# Designing a minibinder for a KaiB domain-containing protein

The target is a KaiB domain-containing protein from unclassified Candidatus Rokubacteria.

Target sequence: MGKRPDRRESFVVRLYVADREATAVRAIANLEALCREFLPSGCELEIIDILREPQRGLDDSIMVTPTLIKLAPPPARRIFGDLSNRGRLLDAMGLTGLELSPPRP

Starting binder sequence: PSTEELLEEAKKEKEEILKEVEEAAKKGELIEKQKDLAGKGLQVYAKYYKAIMAQGDEKAFEELKPVMLELFSRMKELAAEEAAAMQ

Computed backbone of the complex, before any changes:
């Protein structure tokens, strides 16, 4: 094939935490694991501690922490908590269809 | 003002917001108001964070953190109770 369509979408996510307590640590680990497994070359991940960068929390209207915001690809999605529910995390990232694809023979 | 005075002011403003949170929860209006009240809390925190860190007082920063964490934790707890009651 002389030219492959560029179908890689750049994933842009922000994970807001308040201090690195146990729930935040789990959310970071869960998100990083998912990005490594499904998005090895295309995830722009930013971890924001609202105790050190409170204006950013105000700019994104953070109500609770941890909060994950997927900004790209559209549509934008928010989920809360330690991100331990793998299915909800995949759905928020728009990756549920990839996981359900049958393996090639 | 000293960082001790800033911390005391921050605690007073946090307690005032916490009262608004608890009053909203009593009326079953916390989920509706949560965005605004969280914004107020974060604005108070940001004001005192900036003032304390302008003085470079890391110990005062460590005492400021629980002020914000307590407010967010209580708001999260009460909002979850309100959501459960709506079922």
């Amino acid at each position: 094939m002389g030219k492959r369509p560029d179908r890689r979408e750049s994933f842009v996510v922000r994970l807001y935490v308040a201090d690195r307590e146990a729930t935040a640590v789990r959310a970071i680990a869960n998100l990083e694991a998912l990005c490594r497994e499904f998005l090895p070359s295309g995830c722009e991940l930013e971890i924001i501690d609202i105790l050190r960068e409170p204006q950013r929390g105000l700019d994104d209207s953070i109500m609770v922490t941890p909060t994950l915001i997927k900004l790209a690809p559209p549509p934008a999605r928010r989920i809360f908590g330690d991100l331990s529910n793998r299915g909800r995390l995949l759905d928020a990232m728009g990756l549920t269809g990839l996981e359900l694809s049958p393996p090639r023979p | 003002p000293s960082t001790e005075e800033l911390l005391e002011e921050a605690k007073k403003e946090k307690e005032e917001i916490l009262k608004e949170v608890e009053e909203a929860a009593k009326k079953g209006e916390l989920i509706e108001k949560q965005k605004d009240l969280a914004g107020k809390g974060l604005q108070v925190y940001a004001k005192y964070y900036k003032a304390i860190m302008a003085q470079g007082d890391e110990k005062a920063f460590e005492e400021l953190k629980p002020v914000m964490l307590e407010l967010f934790s209580r708001m999260k707890e009460l909002a979850a109770e309100e959501a459960a009651a709506m079922q």

All structures and effects on binding described here are computed predictions, not measurements.

## The edges of the interface

The first variant combines Q34F and E58F, and it is a large loss for predicted binding. In the starting design, binder Q34 on helix 2 rests against target M63, while binder E58 on helix 3 forms a salt bridge with target R52. Phenylalanine is bulkier than either residue and cannot supply the negative charge. The variant has no reliable placement on the target, so the share of each edit is unknown. The starting design remains the running best.

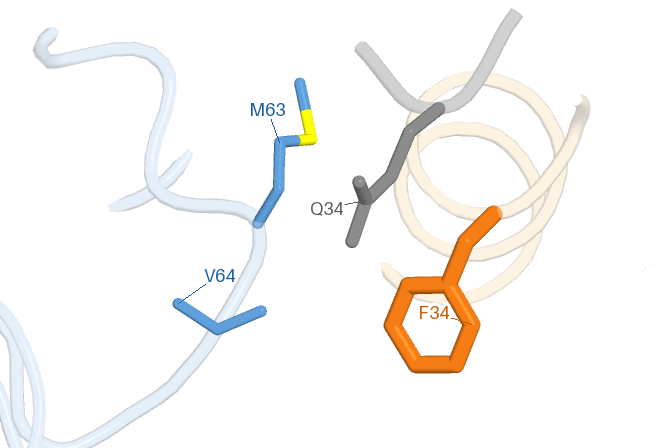
Binder edit Q34F near target M63 and V64, with the old side chain in gray, the new one in orange and target residues in blue. In every panel, a dashed line is a polar contact in that particular model; a bond that most other predictions lack is treated as absent in the text.

When Q43E is introduced into the running best, predicted binding improves. Binder position 43, on helix 2, lies against target L58 both before and after the edit. Glutamate has nearly the shape of glutamine, so it can keep that contact while adding a negative charge. No new salt bridge appears, and the contacts do not explain the gain. Q43E is carried forward.

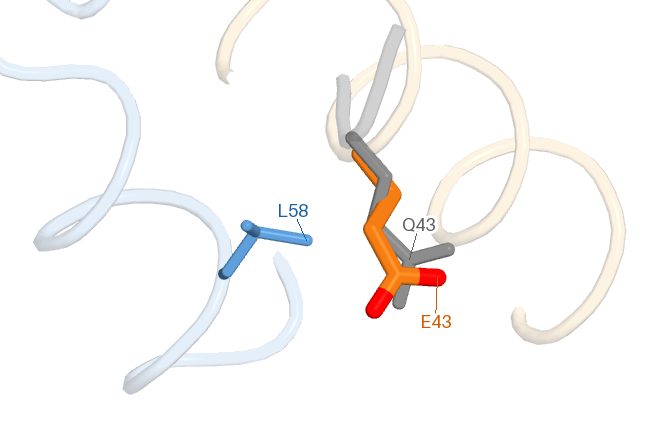
Binder edit Q43E beside target L58.

## Around target L51 and R52

Together, Y49M, A60K and M68L appear to impair predicted binding severely. In the running best, binder Y49 on helix 2 lies against target R52 and P54 and hydrogen-bonds to the R52 backbone. On helix 3, binder M68 touches target L51, while A60 has no lasting contact. The variant sits differently on the target: M49 now meets target M63, L68 meets target L58, and K60 still has no partner. With the whole binder repositioned, no single edit can be blamed, and none is kept.

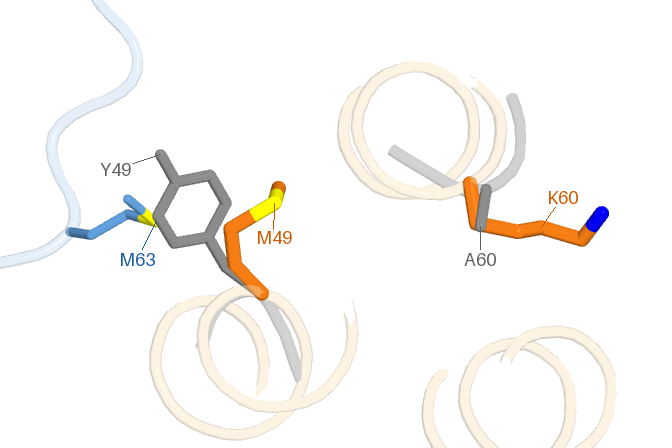
Binder edits Y49M and A60K with target M63, the old binder superimposed on the new pose.

With Y49M alone, predicted binding falls far below that of the running best. Methionine is hydrophobic, but it has neither tyrosine's flat ring to lay against target R52 and P54 nor its hydroxyl for hydrogen bonding. The binder no longer settles into a convincing pose. This edit by itself is therefore enough for a large loss, which suggests that position 49 needs more than a nonpolar side chain.

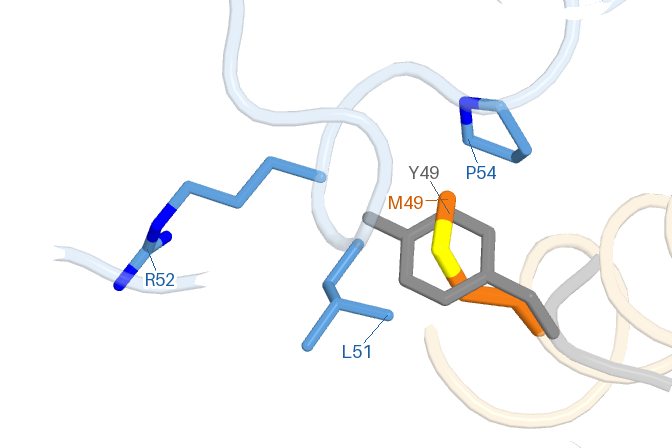
Binder edit Y49M near target L51, R52 and P54.

The variant with Q34I, Y49E and F61Y gives a loss in predicted affinity. Binder I34 only grazes target M63, as Q34 does in the running best. Glutamate might seem a natural partner for target R52, but E49 merely brushes R52 and P54, and the backbone hydrogen bond disappears. On helix 3, F61Y trades contact with R52 for a hydrogen bond to the backbone of target L51. Elsewhere, binder L42 gains target I50 and binder M68 loses L51. The new contacts apparently do not make up for the lost ones, and the running best stands.

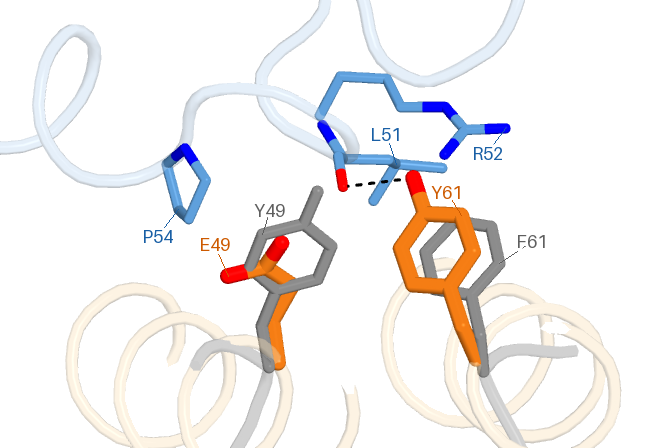
Binder edits Y49E and F61Y beside target L51, R52 and P54.

## Contacts across helices 2 and 3

The combination of E43L, F61K and F72H is a large loss for predicted binding. In the running best, binder E43 touches target L58, F61 touches target R52, and F72 on helix 3 touches target M63. The edits remove the favorable glutamate, put a positive charge near an arginine, and place a smaller, more polar ring beside a methionine. Any of these could hurt, but no dependable pose emerges to show which does.

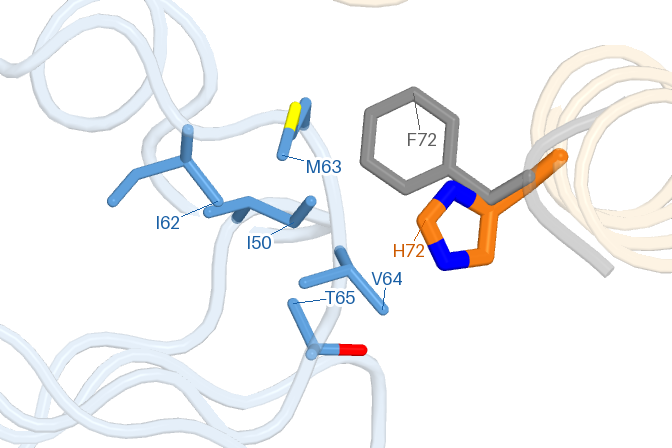
Binder edit F72H near target I50, I62, M63, V64 and T65.

When K35E, E43Q and Y49M are introduced together, predicted binding is greatly weakened. Binder K35 on helix 2 normally lies against target M63, and K35E reverses its charge. E43Q undoes the earlier gain beside target L58, while Y49M again removes the ring from target R52 and P54. The placement of the binder becomes uncertain. Since Y49M does this on its own, the variant says little about position 35.

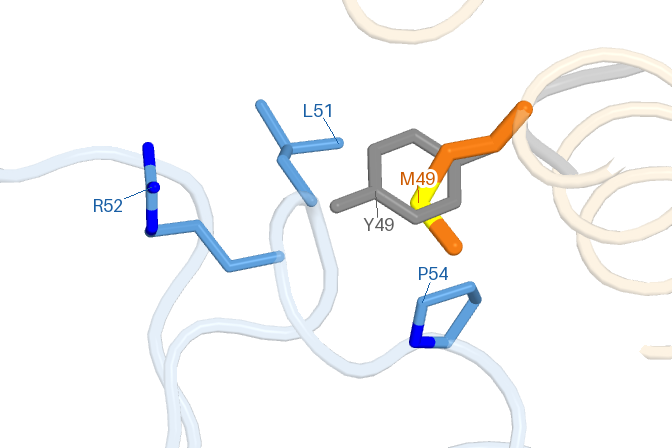
Binder edit Y49M, shown with target L51, R52 and P54.

A60K by itself appears to impair predicted binding sharply. Binder A60 has no persistent contact with the target, yet the lysine variant cannot be docked with confidence. The contacts offer no explanation. A position outside the interface can evidently still sway a prediction, and the running best keeps its alanine.

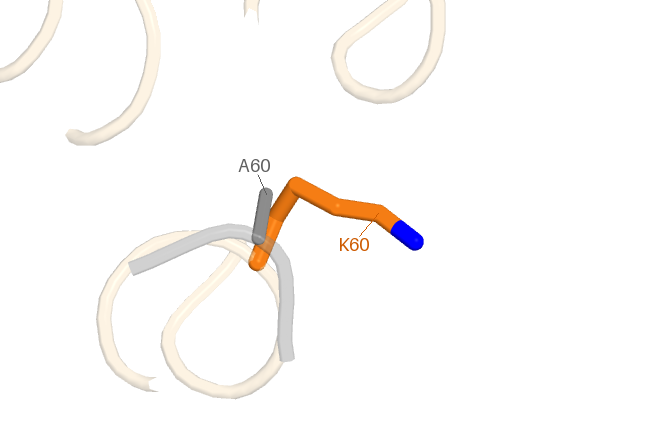
Binder edit A60K, with no target residue close enough to be drawn.

## The patch at target P54, G57 and L58

The L42F variant's predicted binding falls far short of the running best. Binder L42, on helix 2, fits against P54, G57 and L58 of a target helix. Glycine has no side chain, so leucine can approach the target backbone closely here. With phenylalanine, no credible pose is found. Both residues are hydrophobic, so the likely problem is shape: a broad, rigid ring may not fit where leucine does.

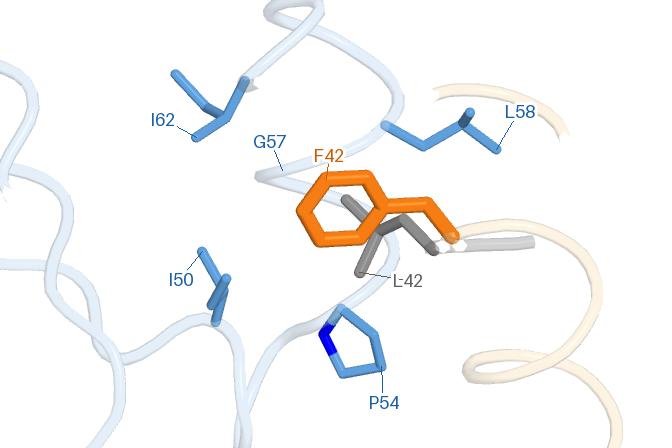
Binder edit L42F among target I50, P54, G57, L58 and I62.

At the same position, L42M gives a loss in predicted affinity, though a milder one than L42F. Methionine keeps the contacts with target P54, G57 and L58 and also reaches target I50. Its flexibility may let it adapt where the ring cannot, while filling the space less snugly than branched leucine. Touching more of the target does not necessarily make a better design, and L42 stays.

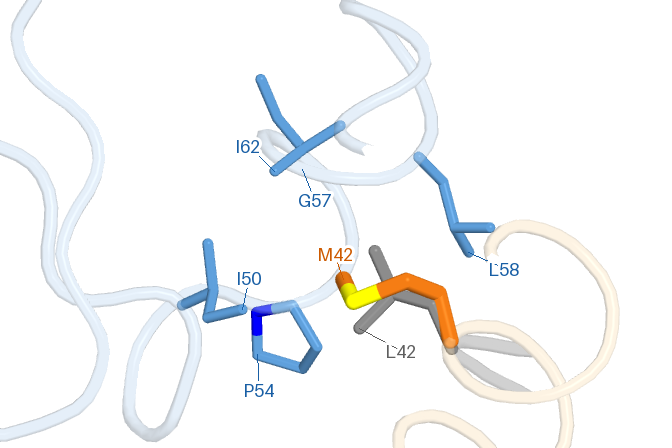
Binder edit L42M among target I50, P54, G57, L58 and I62.

## Target D19, R52 and the surface around I50

Pairing Y49D with K65I is a large loss for predicted binding. Aspartate is much shorter than binder Y49 and is unlikely to cover target R52 and P54 as the ring does. Binder K65, on helix 3, forms a salt bridge with target D19 and rests against target L51. Isoleucine might preserve the nonpolar contact, but it cannot pair with D19. The variant lacks a trustworthy pose, and the two effects cannot be separated.

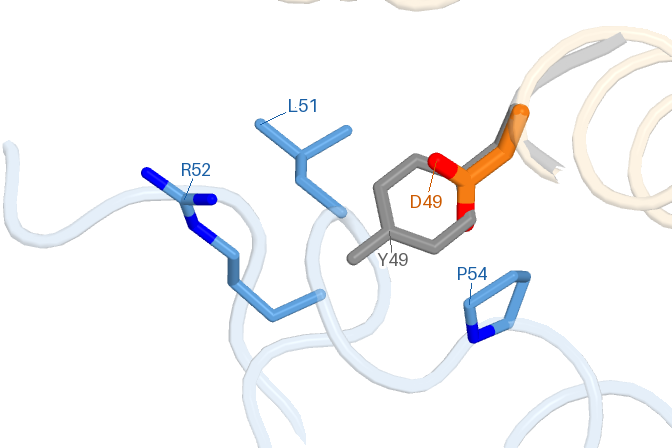
Binder edit Y49D near target L51, R52 and P54, with the variant superimposed on the earlier design's pose.

When Q34V, Y49V and F72W enter the running best, predicted binding is much weakened. Binder V34 gives up the faint contact that Q34 has with target M63. V49 still touches target P54 but loses both the contact and the hydrogen bond with R52. W72 lies against target I50, whereas F72 meets M63, and binder M68 also loses target L51. The thinner coverage of R52 fits the other results at position 49, although all three edits may contribute.

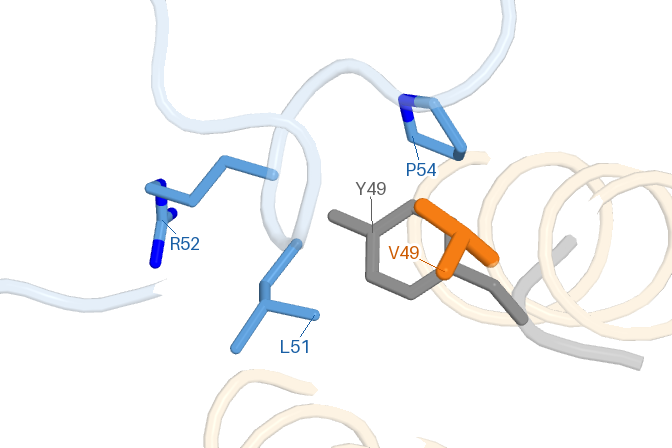
Binder edit Y49V beside target L51, R52 and P54.

Together, E4K, A60K and M68L appear to improve predicted binding. Binder positions 4, on helix 1, and 60 have no regular contact with the target before or after. The visible change is at position 68, where methionine touches target L51 and leucine touches both I50 and L51. A branched hydrophobic side chain plausibly suits these aliphatic neighbors, but no variant isolates M68L. A60K, so damaging alone, is tolerated in this company, which shows how much an edit's effect can depend on context. All three edits are carried forward.

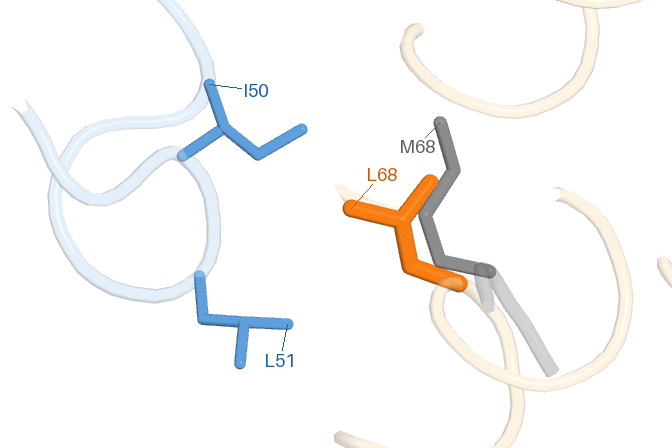
Binder edit M68L beside target I50 and L51.

The Y49E variant's predicted binding is far below that of the new running best. Binder Y49 covers target R52 and P54 and hydrogen-bonds to the R52 backbone, whereas E49 holds no stable contact at all. The pose shifts, with binder L42 losing target P54 and binder F72 losing target M63. The tyrosine thus seems to help position the wider interface, and a charge complementary to R52 is no substitute. Y49 is retained.

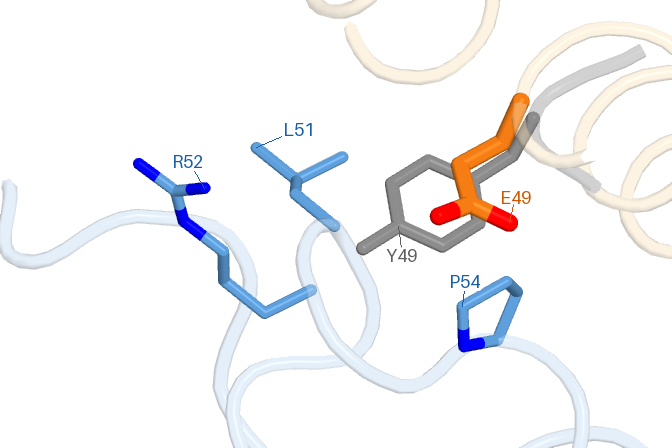
Binder edit Y49E near target L51, R52 and P54.

## Within the binder's helices

The variant with G41A and E81K gives a gain in predicted affinity. Neither binder position consistently touches the target, before or after, so contacts do not account for the result. Alanine favors a helix more than glycine does, and G41A may steady helix 2 right beside L42. E81K, late in helix 3, makes the binder's net charge more positive. Either edit could be responsible, and both join the running best.

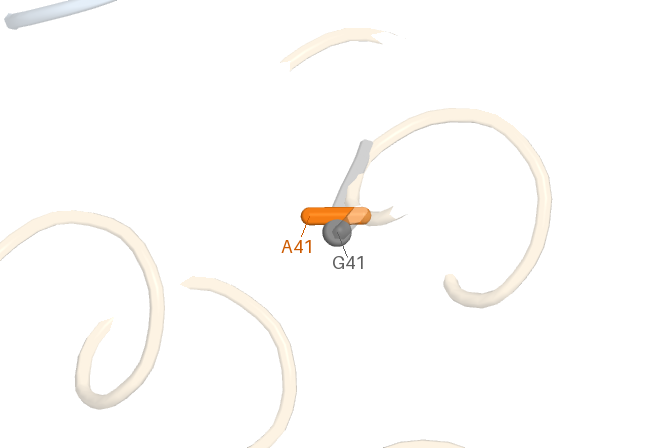
Binder edit G41A, with no target residue near enough to be drawn.

## From target R52 to V64

The combination of A46N, E58M and K76R is about neutral for predicted binding. On helix 2, binder A46 touches target P54, and asparagine keeps this contact while adding one with L58 and a hydrogen bond to Q55. On helix 3, E58M removes the salt bridge with target R52, and R76 only skims target V64 and T65, whereas K76 rests against V64. Binder K65 also ends up near the like charge of R52, and binder F61 loses target L51. Gains and losses may cancel, and the running best is unchanged.

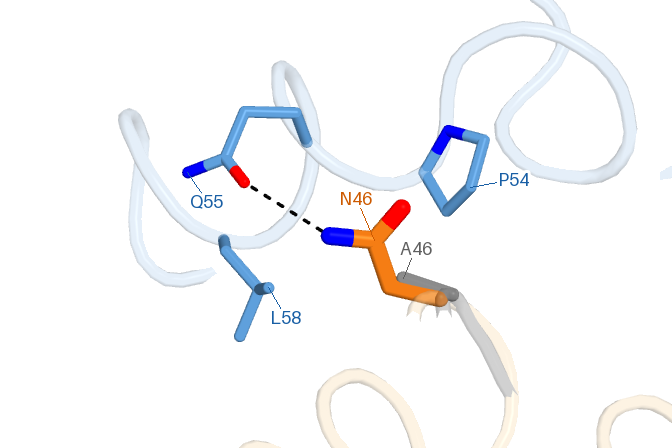
Binder edit A46N beside target P54, Q55 and L58.

When F61L and F72Y are introduced, predicted binding is weakened. Binder F61 lies against target L51 and R52, but the smaller leucine stays in touch with neither. Binder F72 nestles among target I50, I62, M63 and V64, while tyrosine keeps only I50, perhaps because its hydroxyl suits this nonpolar patch poorly. Binder Q34 also loses target M63, and the salt bridges from binder E58 to target R52 and from binder K65 to target D19 both vanish. The damage spreads beyond the edited sites and cannot be divided between them. Neither edit is kept.

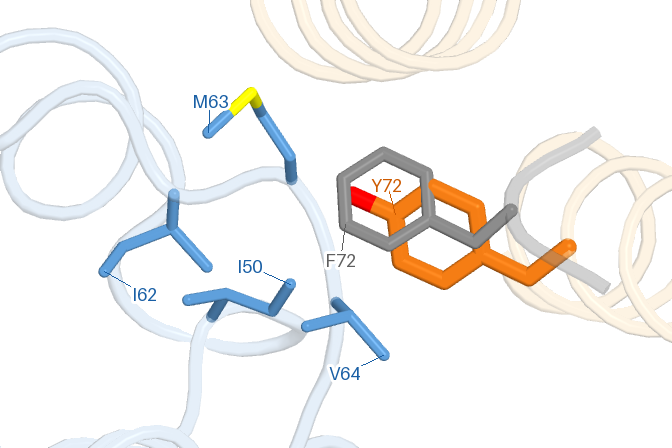
Binder edit F72Y near target I50, I62, M63 and V64.

## What the target favors

The best design overall carries E4K, G41A, Q43E, A60K, M68L and E81K. It is predicted to bind far better than the starting design, and its interface is modelled with confidence.

Final binder sequence: PSTKELLEEAKKEKEEILKEVEEAAKKGELIEKQKDLAGKALEVYAKYYKAIMAQGDEKKFEELKPVLLELFSRMKELAAKEAAAMQ

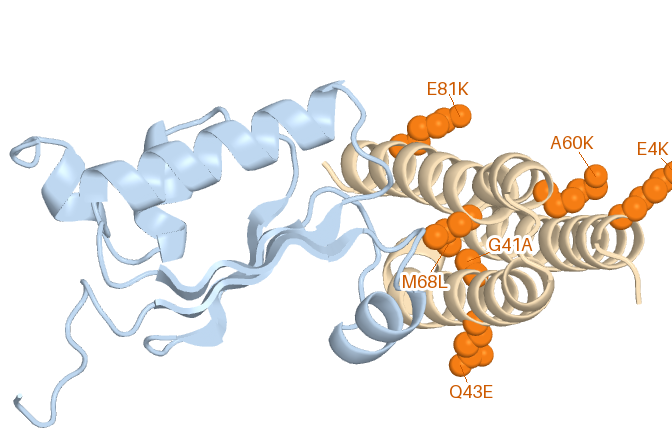
The final complex, with the target in pale blue, the binder in pale orange and the side chains that differ from the start as orange spheres.

The predictions favor a largely hydrophobic face formed by binder helices 2 and 3. On helix 2, the clearest preferences are leucine at 42, fitted against target I50, P54, G57 and L58, and tyrosine at 49, covering target R52 and P54. The Y49 hydrogen bond is absent from the final model, so the ring may matter more than the hydroxyl. Glutamate is preferred to glutamine at 43. Binder Y45, never edited, hydrogen-bonds to the backbone of target L51, while Q34, K35 and A38 lie against target M63.

On helix 3, the favored design places F61 against target L51 and R52, L68 and L69 around target L51, and F72 in the patch of target I50, I62, M63 and V64. Binder E58 and K65 add salt bridges to target R52 and D19. Support for these residues is less direct, since none is tested alone.

The predictions argue against phenylalanine or methionine at 42, against methionine, valine or an acidic residue at 49, and, more tentatively, against replacing the phenylalanines at 61 and 72. Edits away from the interface accompany gains as well as losses, so each is best judged in the sequence where it will be used.